Designing an antibody against a DUF2442 domain-containing protein

The starting design is an antibody Fv, made of heavy-chain (HC) and light-chain (LC) variable domains, directed at a DUF2442 domain-containing protein from Pseudomonadota. Every structure and outcome below is a computer prediction, untested by experiment.

Target sequence: MKLRQFEQQQNYIFGLTFANGEFIETDLTPLIKDHVNATELASARIDQDWGCLEFKDGAVDIEPDTLYKWAKSHISPPH

Starting design: VH: QVQLVQSGAEVKKPGESVKVSCKASGYIFTFHYLHWVRQAPGQGLEWMGWILALFDTQQYNEKFKGRVTITADKSTSTAYMELSSLRSEDTAVYYCARIKYSLQYWGQGTTVTVSS VL: DIQMTQSPSSLSASVGDRVTITCKASQNISNYLAWYQQKPGKAPKLLISSGNTLASGVPSRFSGSGSGTDFTLTISSLQPEDFATYFCQQTYNRLYTFGQGTKVEIK

Predicted complex (target, then binder):
Amino acid sequence: MKLRQFEQQQNYIFGLTFANGEFIETDLTPLIKDHVNATELASARIDQDWGCLEFKDGAVDIEPDTLYKWAKSHISPPH
Amino acid sequence: QVQLVQSGAEVKKPGESVKVSCKASGYIFTFHYLHWVRQAPGQGLEWMGWILALFDTQQYNEKFKGRVTITADKSTSTAYMELSSLRSEDTAVYYCARIKYSLQYWGQGTTVTVSS
Amino acid sequence: DIQMTQSPSSLSASVGDRVTITCKASQNISNYLAWYQQKPGKAPKLLISSGNTLASGVPSRFSGSGSGTDFTLTISSLQPEDFATYFCQQTYNRLYTFGQGTKVEIK
């Protein structure tokens, strides 16, 4: 399940839009905090060929299926 | 840099089991599928299965389902493939691999010889 | 399962020849196909991803084409180091199946 679009909403909270049209808000802190610090979050991008979320110029990348499964099980409440 | 370092060669008898290890470094082990692929002498590549360690989930090639078990230790970033009830046809080089995108990384291979 | 069928299973060619290897998928896999080169005693090396995207460090004489079910690997001018076995792999689903391979031998 490819990531189509993202929006950093606040700190580690991201709104993620997947290729199936689902939009999921999730707190990525437990997933990425040990690999991406707060200032590095601005480096977020999507690899357009594979639809993966990347940070730090590709040094940290997340399989789209990993991200989708995480997001489905870690839906963040509205804040 | 990404590395996948596998355990050493094994010689086994029919009916025994083998467990091959694959230690990952240079990437976030739990974020990616890790695959096991084998190649019998003079034959093509045969996909055996994958593990996604973050969720401890696996999928196996139906040919091996029931005989293959893939596990991982997240604390050591190490995956394992165990193949039971070995037959002479299981003689092959066994690879672990991170197979995705335009970048792929393969272990050095582990030769398993099954002989009577 | 998605079956991948390569043609030919082997071929003989001379240095400088144009070599074409085909791969057919049992269902539409869009552009989710990879090509690998393998030499004896070595792990496979990625040549092409996404049907036509050349991997880093791969010479420009290699090219991939096709989509859907029919894919082609082309070597425009065969070099001595290109004598190897070539595999296609579907990357459409996570049950990654390989073609049976095409051995390219010196004529």
């Amino acid at each position: 399940m490819k990531l189509r679009q993202f929006e950093q909403q606040q700190n580690y909270i991201f709104g993620l839009t997947f290729a199936n049209g689902e939009f999921i808000e999730t707190d990525l802190t437990p997933l990425i905090k040990d690999h991406v610090n707060a200032t590095e979050l601005a480096s977020a991008r999507i690899d357009q060929d594979w639809g993966c979320l990347e940070f730090k110029d590709g040094a940290v990348d997340i399989e789209p299926d990993t991200l989708y499964k995480w997001a489905k099980s870690h839906i963040s409440p509205p804040h | 840099q990404v590395q996948l370092v596998q355990s050493g060669a094994e010689v086994k008898k029919p009916g025994e089991s083998v467990k091959v290890s694959c230690k990952a470094s240079g990437y976030i082990f739990t974020f990616h599928y890790l695959h096991w692929v084998r190649q019998a002498p003079g034959q093509g590549l045969e996909w055996m299965g994958w593990i996604l360690a973050l969720f401890d989930t696996q999928q196996y090639n139906e040919k091996f389902k029931g005989r293959v078990t893939i596990t991982a230790d997240k604390s050591t970033s190490t995956a394992y493939m165990e193949l039971s009830s070995l037959r002479s046809e299981d003689t092959a080089v066994y690879y672990c691999a991170r197979i995705k995108y335009s970048l792929q990384y393969w272990g050095q291979g582990t030769t398993v010889t099954v002989s009577s | 399962d998605i079956q991948m069928t390569q043609s030919p299973s082997s071929l003989s060619a001379s240095v400088g020849d144009r070599v074409t290897i085909t791969c057919k998928a049992s269902q539409n896999i869009s552009n989710y196909l990879a090509w690998y080169q393998q030499k004896p005693g070595k792990a496979p090396k990625l040549l092409i991803s996404s049907g036509n995207t050349l991997a880093s460090g791969v010479p420009s004489r290699f090219s991939g084409s096709g989509s859907g079910t029919d894919f082609t690997l082309t070597i425009s001018s065969l070099q001595p180091e290109d004598f190897a076995t070539y595999f296609c792999q579907q990357t459409y689903n996570r049950l990654y199946t390989f073609g049976q391979g095409t051995k390219v031998e010196i004529k």

Residues are numbered sequentially along each chain, with no antibody scheme applied. The heavy chain does most of the touching. In its first loop, HC I28 and F31 rest on a largely nonpolar patch formed by target L31, I32, H35, V60 and I62, while HC H32 and Y33 run along the target from D61 to D65. HC F55 lies against the target helix carrying T66, K69 and W70, and HC Y101 meets target W50. Salt bridges join HC R98 and K100 to target D61, and LC R94 to target D65.

Each step is compared with the reference, the best design so far, which is initially the starting design.

Step 1. If the HC I28S variant were made, would it lose grip on the target? Yes, its predicted grip loosens. The isoleucine lies against target H35 and V60, whereas the serine variant cannot be placed with confidence. A small polar side chain probably leaves this patch poorly covered.

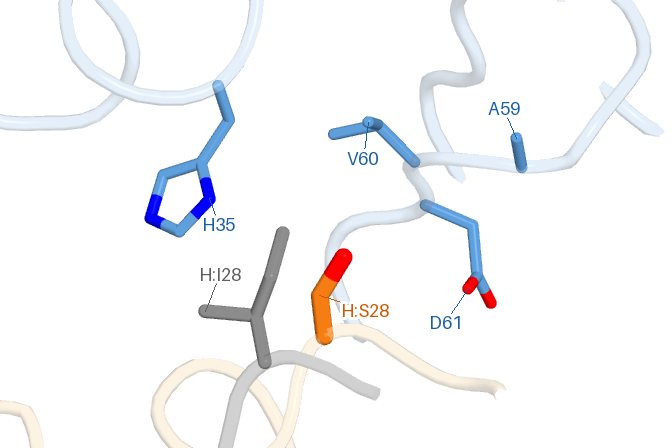
HC I28S near target H35, V60 and D61, with the old side chain gray, the new one orange and target residues blue. Here and below, any dashes link polar atoms that lie close in one sampled model; the text counts only contacts that most of the models share.

Step 2. If we swap in HC L54G and S102N, does the binder hold on any differently? Yes, it is predicted to lose much of its hold. HC L54 only grazes target L31, T66 and W70, and HC S102 just brushes target W50. Such faint contacts do not explain so large a loss, and the variant has no reliable pose to inspect.

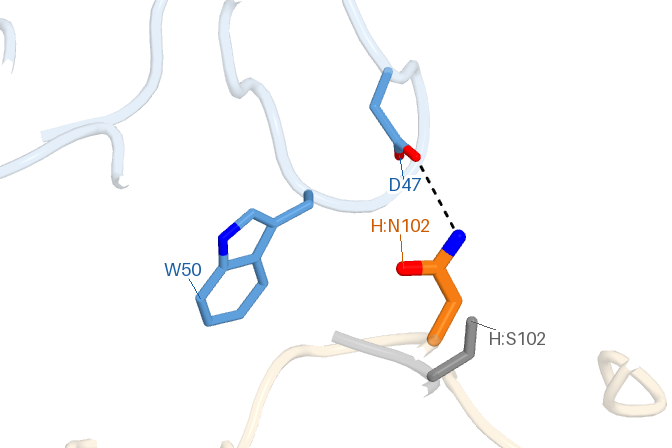
HC S102N beside target D47 and W50.

Step 3. Suppose HC F31M and LC S50V were introduced. What would happen to binding? It is predicted to weaken. HC F31 nestles among target L31, I32, H35 and I62, while LC S50 has no lasting contact. Flexible methionine may fill the patch less well than a flat ring, but the variant's position is uncertain and either substitution could be responsible.

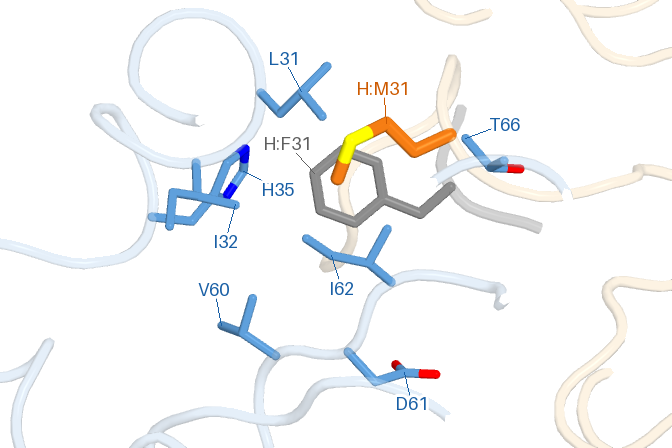
HC F31M among target L31, I32, H35 and I62.

Step 4. Does the variant with HC L52F and LC R94F hold the target more tightly? Seemingly not; its predicted grip loosens sharply, and no dependable pose emerges. Phenylalanine cannot replace the salt bridge from LC R94 to target D65. A ring may also be too bulky where HC L52 skims target T66 and K69.

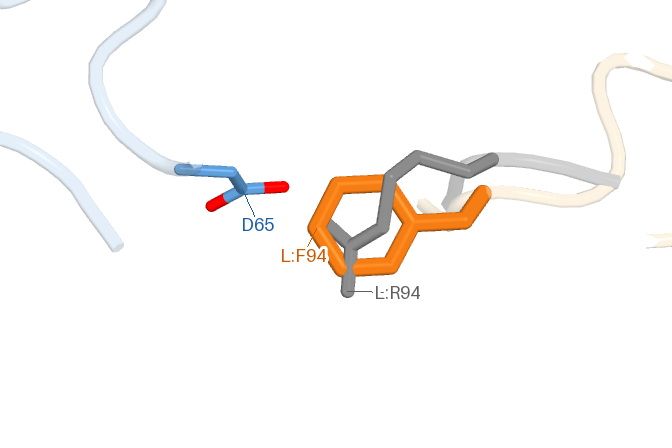
LC R94F near target D65, with the variant overlaid on the earlier pose.

Step 5. A quick check on HC F31G, HC R98H and LC R94E: gain, loss or wash? A predicted loss, with the binder's placement unresolved. Glycine removes the ring from the nonpolar patch, histidine is a mostly uncharged substitute for the arginine paired with target D61, and glutamate puts a like charge where arginine meets target D65. Any of these could hurt.

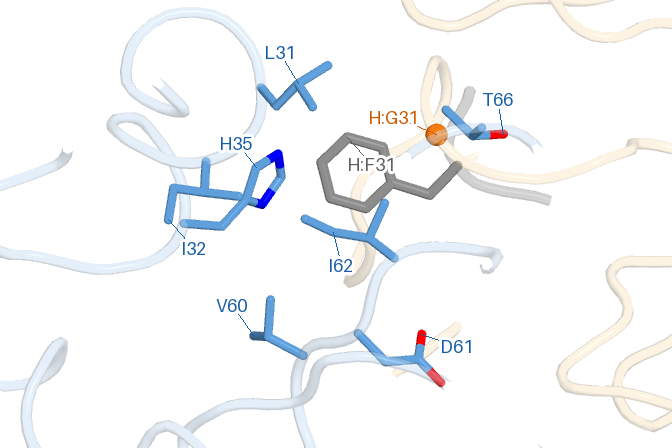
HC F31G among target L31, I32, H35 and I62.

Step 6. Would a colleague be right that HC F55V with Y101F binds more poorly than the reference? Yes, far more poorly, according to the prediction. Valine has less reach than the ring lying on target T66, K69 and W70, and phenylalanine lacks the hydroxyl of the tyrosine beside target W50. Without a trustworthy pose, neither explanation can be checked.

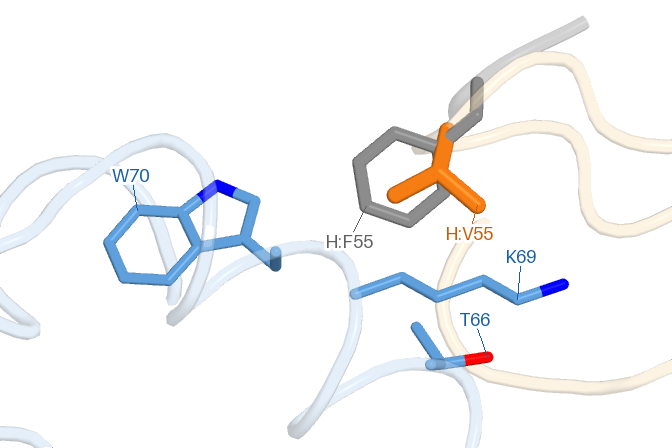
HC F55V beside target T66, K69 and W70.

Step 7. Would HC L54H, HC S102L and LC T91K together cost the binder its grip? Yes, the predicted grip is much looser, and the pose is unsettled. The original HC residues touch the target only lightly, and LC T91 has no stable contact. Larger side chains might crowd these sites, but the contacts do not reveal the cause.

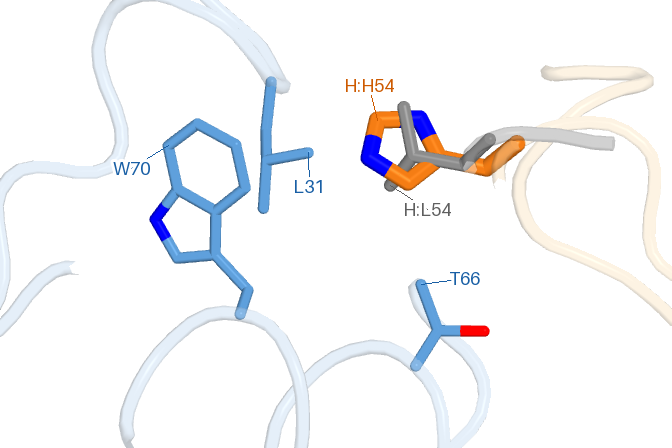
HC L54H near target L31, T66 and W70.

Step 8. With HC I28G and T30S swapped in, does the hold change? Yes, the modelled hold slips, and no clear pose is found. HC T30 hardly reaches target T66, whereas glycine at HC 28 removes the side chain covering target H35 and V60. Since step 1 also loses by shrinking this isoleucine, it is the likelier cause.

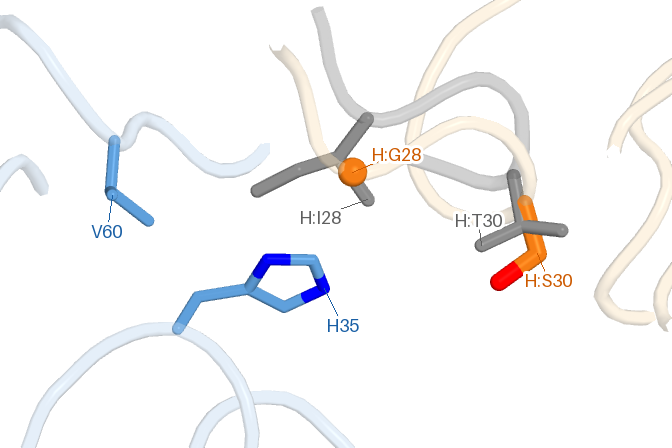
HC I28G and T30S, with target H35 and V60.

Step 9. Suppose HC K100P were introduced. How would binding respond? It is predicted to improve greatly, and this variant becomes the reference. The lysine's salt bridge to target D61 disappears, and proline makes no consistent contact here. Elsewhere, HC H32 gains a hydrogen bond to target D61, the HC Y33 backbone bonds to target E63, and HC L54 settles on target L31. HC Y33 gives up its bond to target D65, and HC F55 leaves target T66. Proline restricts the backbone, so it may hold the third HC loop in a shape that seats its neighbours better.

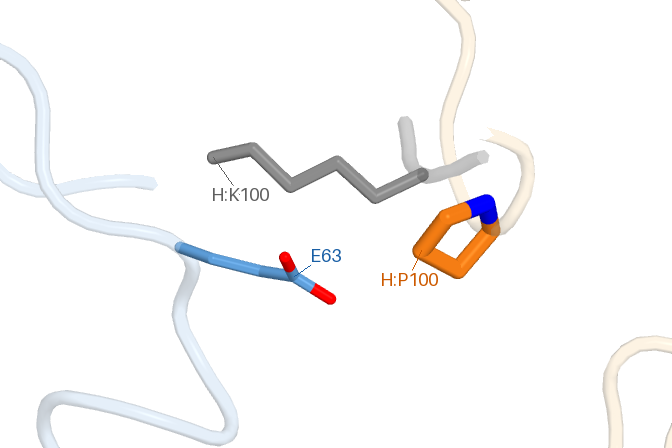
HC K100P near target E63, with the old binder overlaid on the new pose.

Step 10. Does adding HC F55Q and Y101K tighten the hold? Seemingly not; it is much weaker in the prediction. Glutamine keeps the phenylalanine's contact with target K69 but loses W70. Lysine still touches target W50 but drops the tyrosine's packing on target E63 and hydrogen bond to D65. The HC Y33 backbone bond to target E63 also goes. Flexible polar side chains seem poor replacements for this pair of rings.

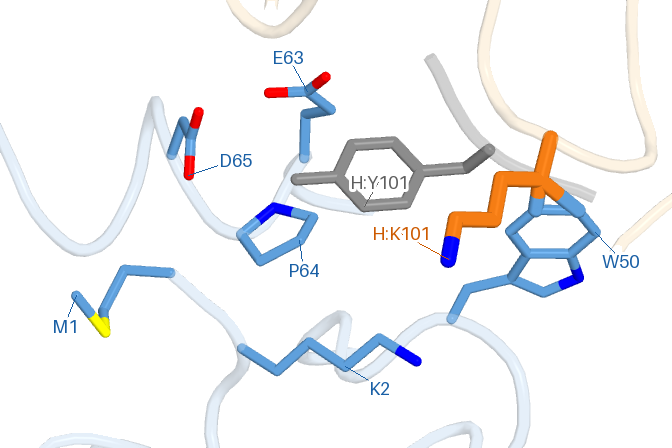
HC Y101K near target W50, E63, P64 and D65.

Step 11. Is HC L52D with LC T53R a gain, a loss or a wash? A predicted gain, and both substitutions enter the reference. Where leucine simply rests on target T66, aspartate hydrogen-bonds to it and forms a salt bridge with target K69. The arginine reaches target D49, whereas threonine has no steady partner. HC T57 also bonds to target K69, and HC L54 and F55 pack on T66, although the first HC loop loses some contact with target E63 and T66. Both new residues face an opposite charge, so either may contribute.

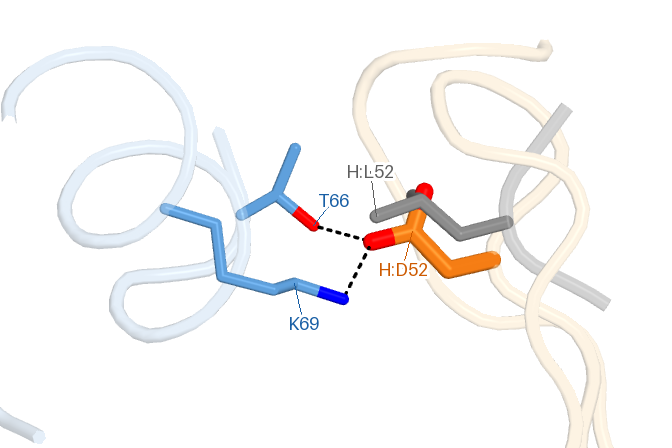
HC L52D beside target T66 and K69.

Step 12. Is it true that HC F31S with Y101H binds more poorly than the reference? Yes, predicted binding falls steeply, leaving no convincing pose. HC F31 by now reaches target V60 and D61 as well, and HC Y101 packs on target W50, E63 and P64 while bonding to the target backbone. The smaller replacements probably cannot span these surfaces.

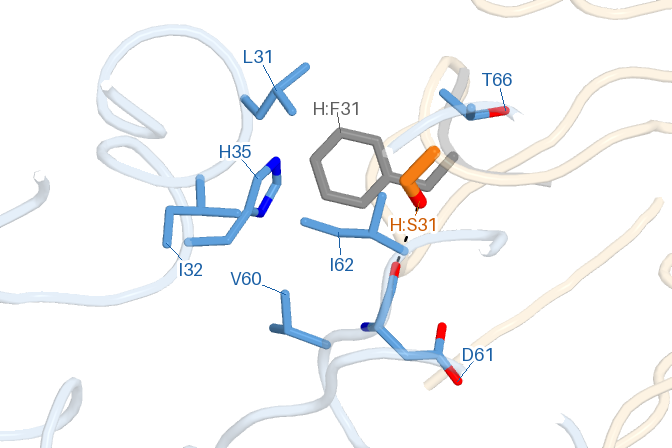
HC F31S among target L31, I32, H35, V60 and I62.

Step 13. If HC Y33N, T57D and I99G were made together, would the binder lose grip? No, its predicted grip tightens, and the reference takes all of them. Aspartate at HC 57 turns a hydrogen bond with target K69 into a salt bridge. Asparagine gives up the tyrosine's bond to that lysine, but stays against target E63 and adds a backbone bond to it. HC 99 has no regular target contact before or after, yet neighbouring HC P100 now touches target C52, while HC Y101 leaves target E63. Better charge pairing and a resettled loop are both plausible reasons.

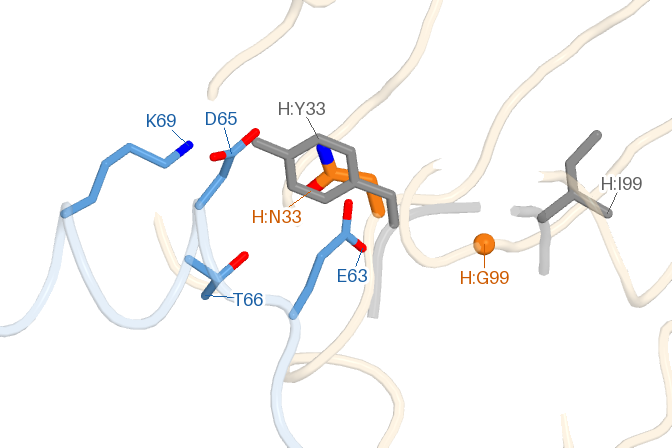
HC Y33N and I99G, with target E63, D65, T66 and K69.

Step 14. If we swap in LC Y32V, does the binder hold on any differently? Not really; the predicted hold is about the same, so the reference stands. Tyrosine leans on target K2 and valine does not, which suggests this contact adds little.

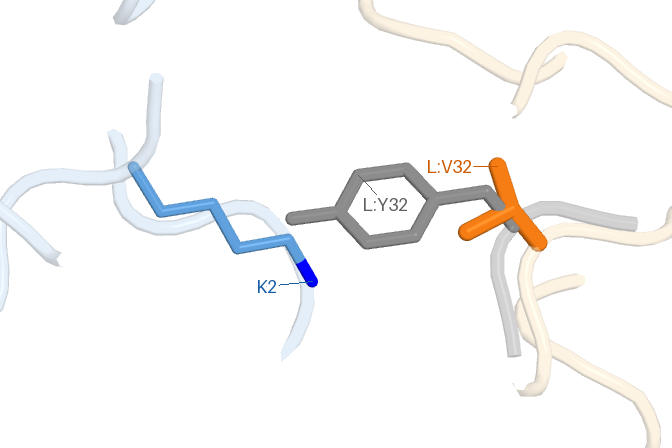
LC Y32V near target K2.

Step 15. Suppose HC N33T, HC D52L and LC T91S were introduced. What becomes of binding? It is expected to weaken. Threonine at HC 33 adds a hydrogen bond to target E63, and LC 91 still has no lasting contact. Restoring leucine at HC 52, however, trades the bond to target T66 and the salt bridge with K69 for simple packing on T66. Read alongside step 11, this points to the aspartate, though neither step isolates it.

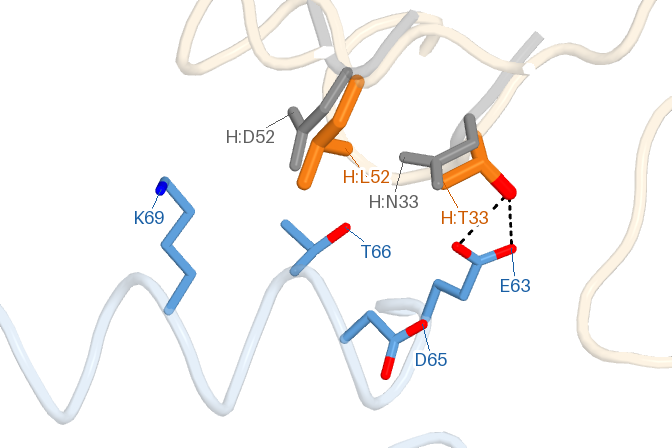
HC N33T and D52L, with target E63, D65, T66 and K69.

Step 16. Does the variant with HC F31R and LC S49R hold more tightly? Seemingly not; its modelled grip is far looser. The HC arginine bonds to the backbone of target P30 and L31 but abandons the ring's packing on target I32, H35, V60 and D61. The LC arginine, in the framework, keeps serine's contact with target W50 and adds a salt bridge to D49. The new polar bonds apparently cannot make up for an uncovered nonpolar patch.

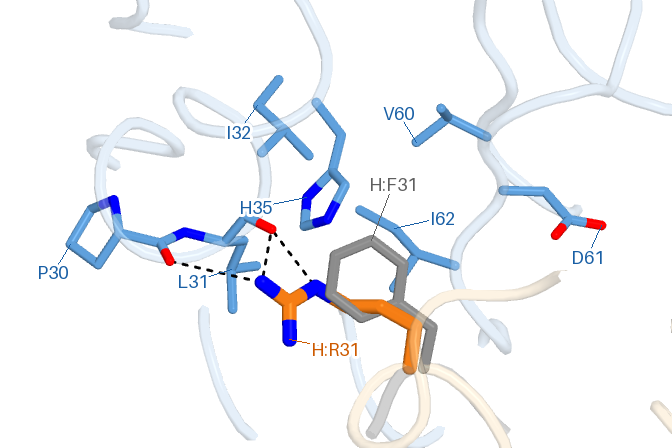
HC F31R among target P30, L31, I32, H35 and I62.

Step 17. And HC F31W with P100G: gain, loss or wash? A large predicted loss. Tryptophan preserves the phenylalanine's contacts and adds a bond to the backbone of target L31. Glycine, though, loses the proline's packing on target W50 and C52 and only grazes E63. A more flexible loop would fit the lesson of step 9, although the bigger ring may also strain the fit.

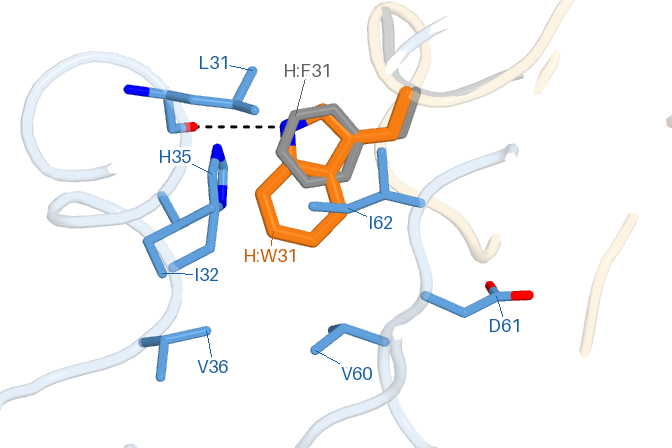
HC F31W among target L31, I32, H35, V60 and I62.

Step 18. Would our colleague be right that HC T30Q binds more poorly? No, predicted binding is comparable, and the reference is kept. Threonine skims target T66, and glutamine skims both T66 and H35. Neither appears to bear much load.

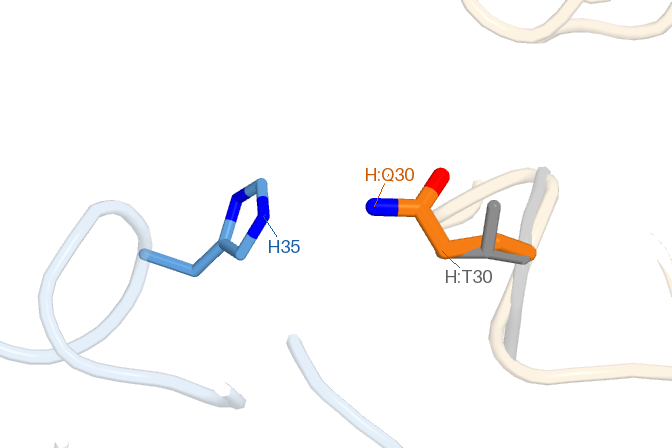
HC T30Q near target H35.

The best design is the one from step 13, carrying HC Y33N, L52D, T57D, I99G and K100P with LC T53R. It is predicted to bind far better than the starting design, and its modelled interface is confident.

Final design: VH: QVQLVQSGAEVKKPGESVKVSCKASGYIFTFHNLHWVRQAPGQGLEWMGWIDALFDDQQYNEKFKGRVTITADKSTSTAYMELSSLRSEDTAVYYCARGPYSLQYWGQGTTVTVSS VL: DIQMTQSPSSLSASVGDRVTITCKASQNISNYLAWYQQKPGKAPKLLISSGNRLASGVPSRFSGSGSGTDFTLTISSLQPEDFATYFCQQTYNRLYTFGQGTKVEIK

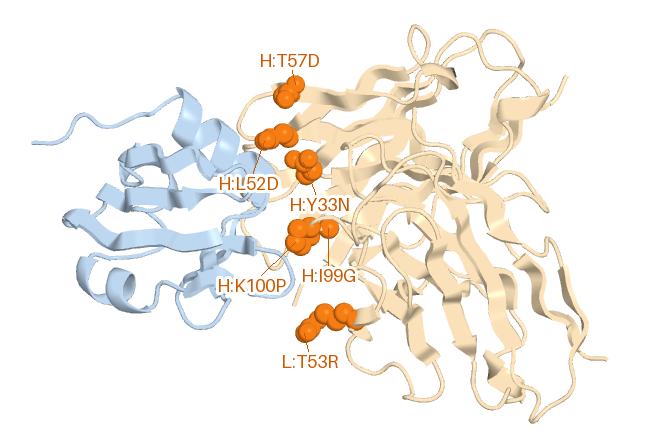
The final complex, with the target pale blue, the binder pale orange and side chains that differ from the start as orange spheres.

What does this target want from a binder? The predictions favor nonpolar cover for the patch around target L31, I32, H35, V60 and I62, supplied by phenylalanine at HC 31 and isoleucine at HC 28. They also favor keeping the rings of HC F55 on target W70 and HC Y101 on target W50, although these and HC F31 are only ever replaced alongside other substitutions. HC H32 and the HC N33 backbone provide hydrogen bonds to target D61 and E63.

Around this core, the favored design matches charges, with aspartates at HC 52 and 57 facing target K69, and arginines at LC 53 and 94 beside target D49 and D65. The clearest single gain is proline at HC 100, probably through loop shape. LC 32 and HC 30 tolerate the substitutions tried. The predictions argue against shrinking the nonpolar side chains, putting a charge on the patch they cover, or giving up the proline, even when a variant offers a new hydrogen bond or salt bridge in return.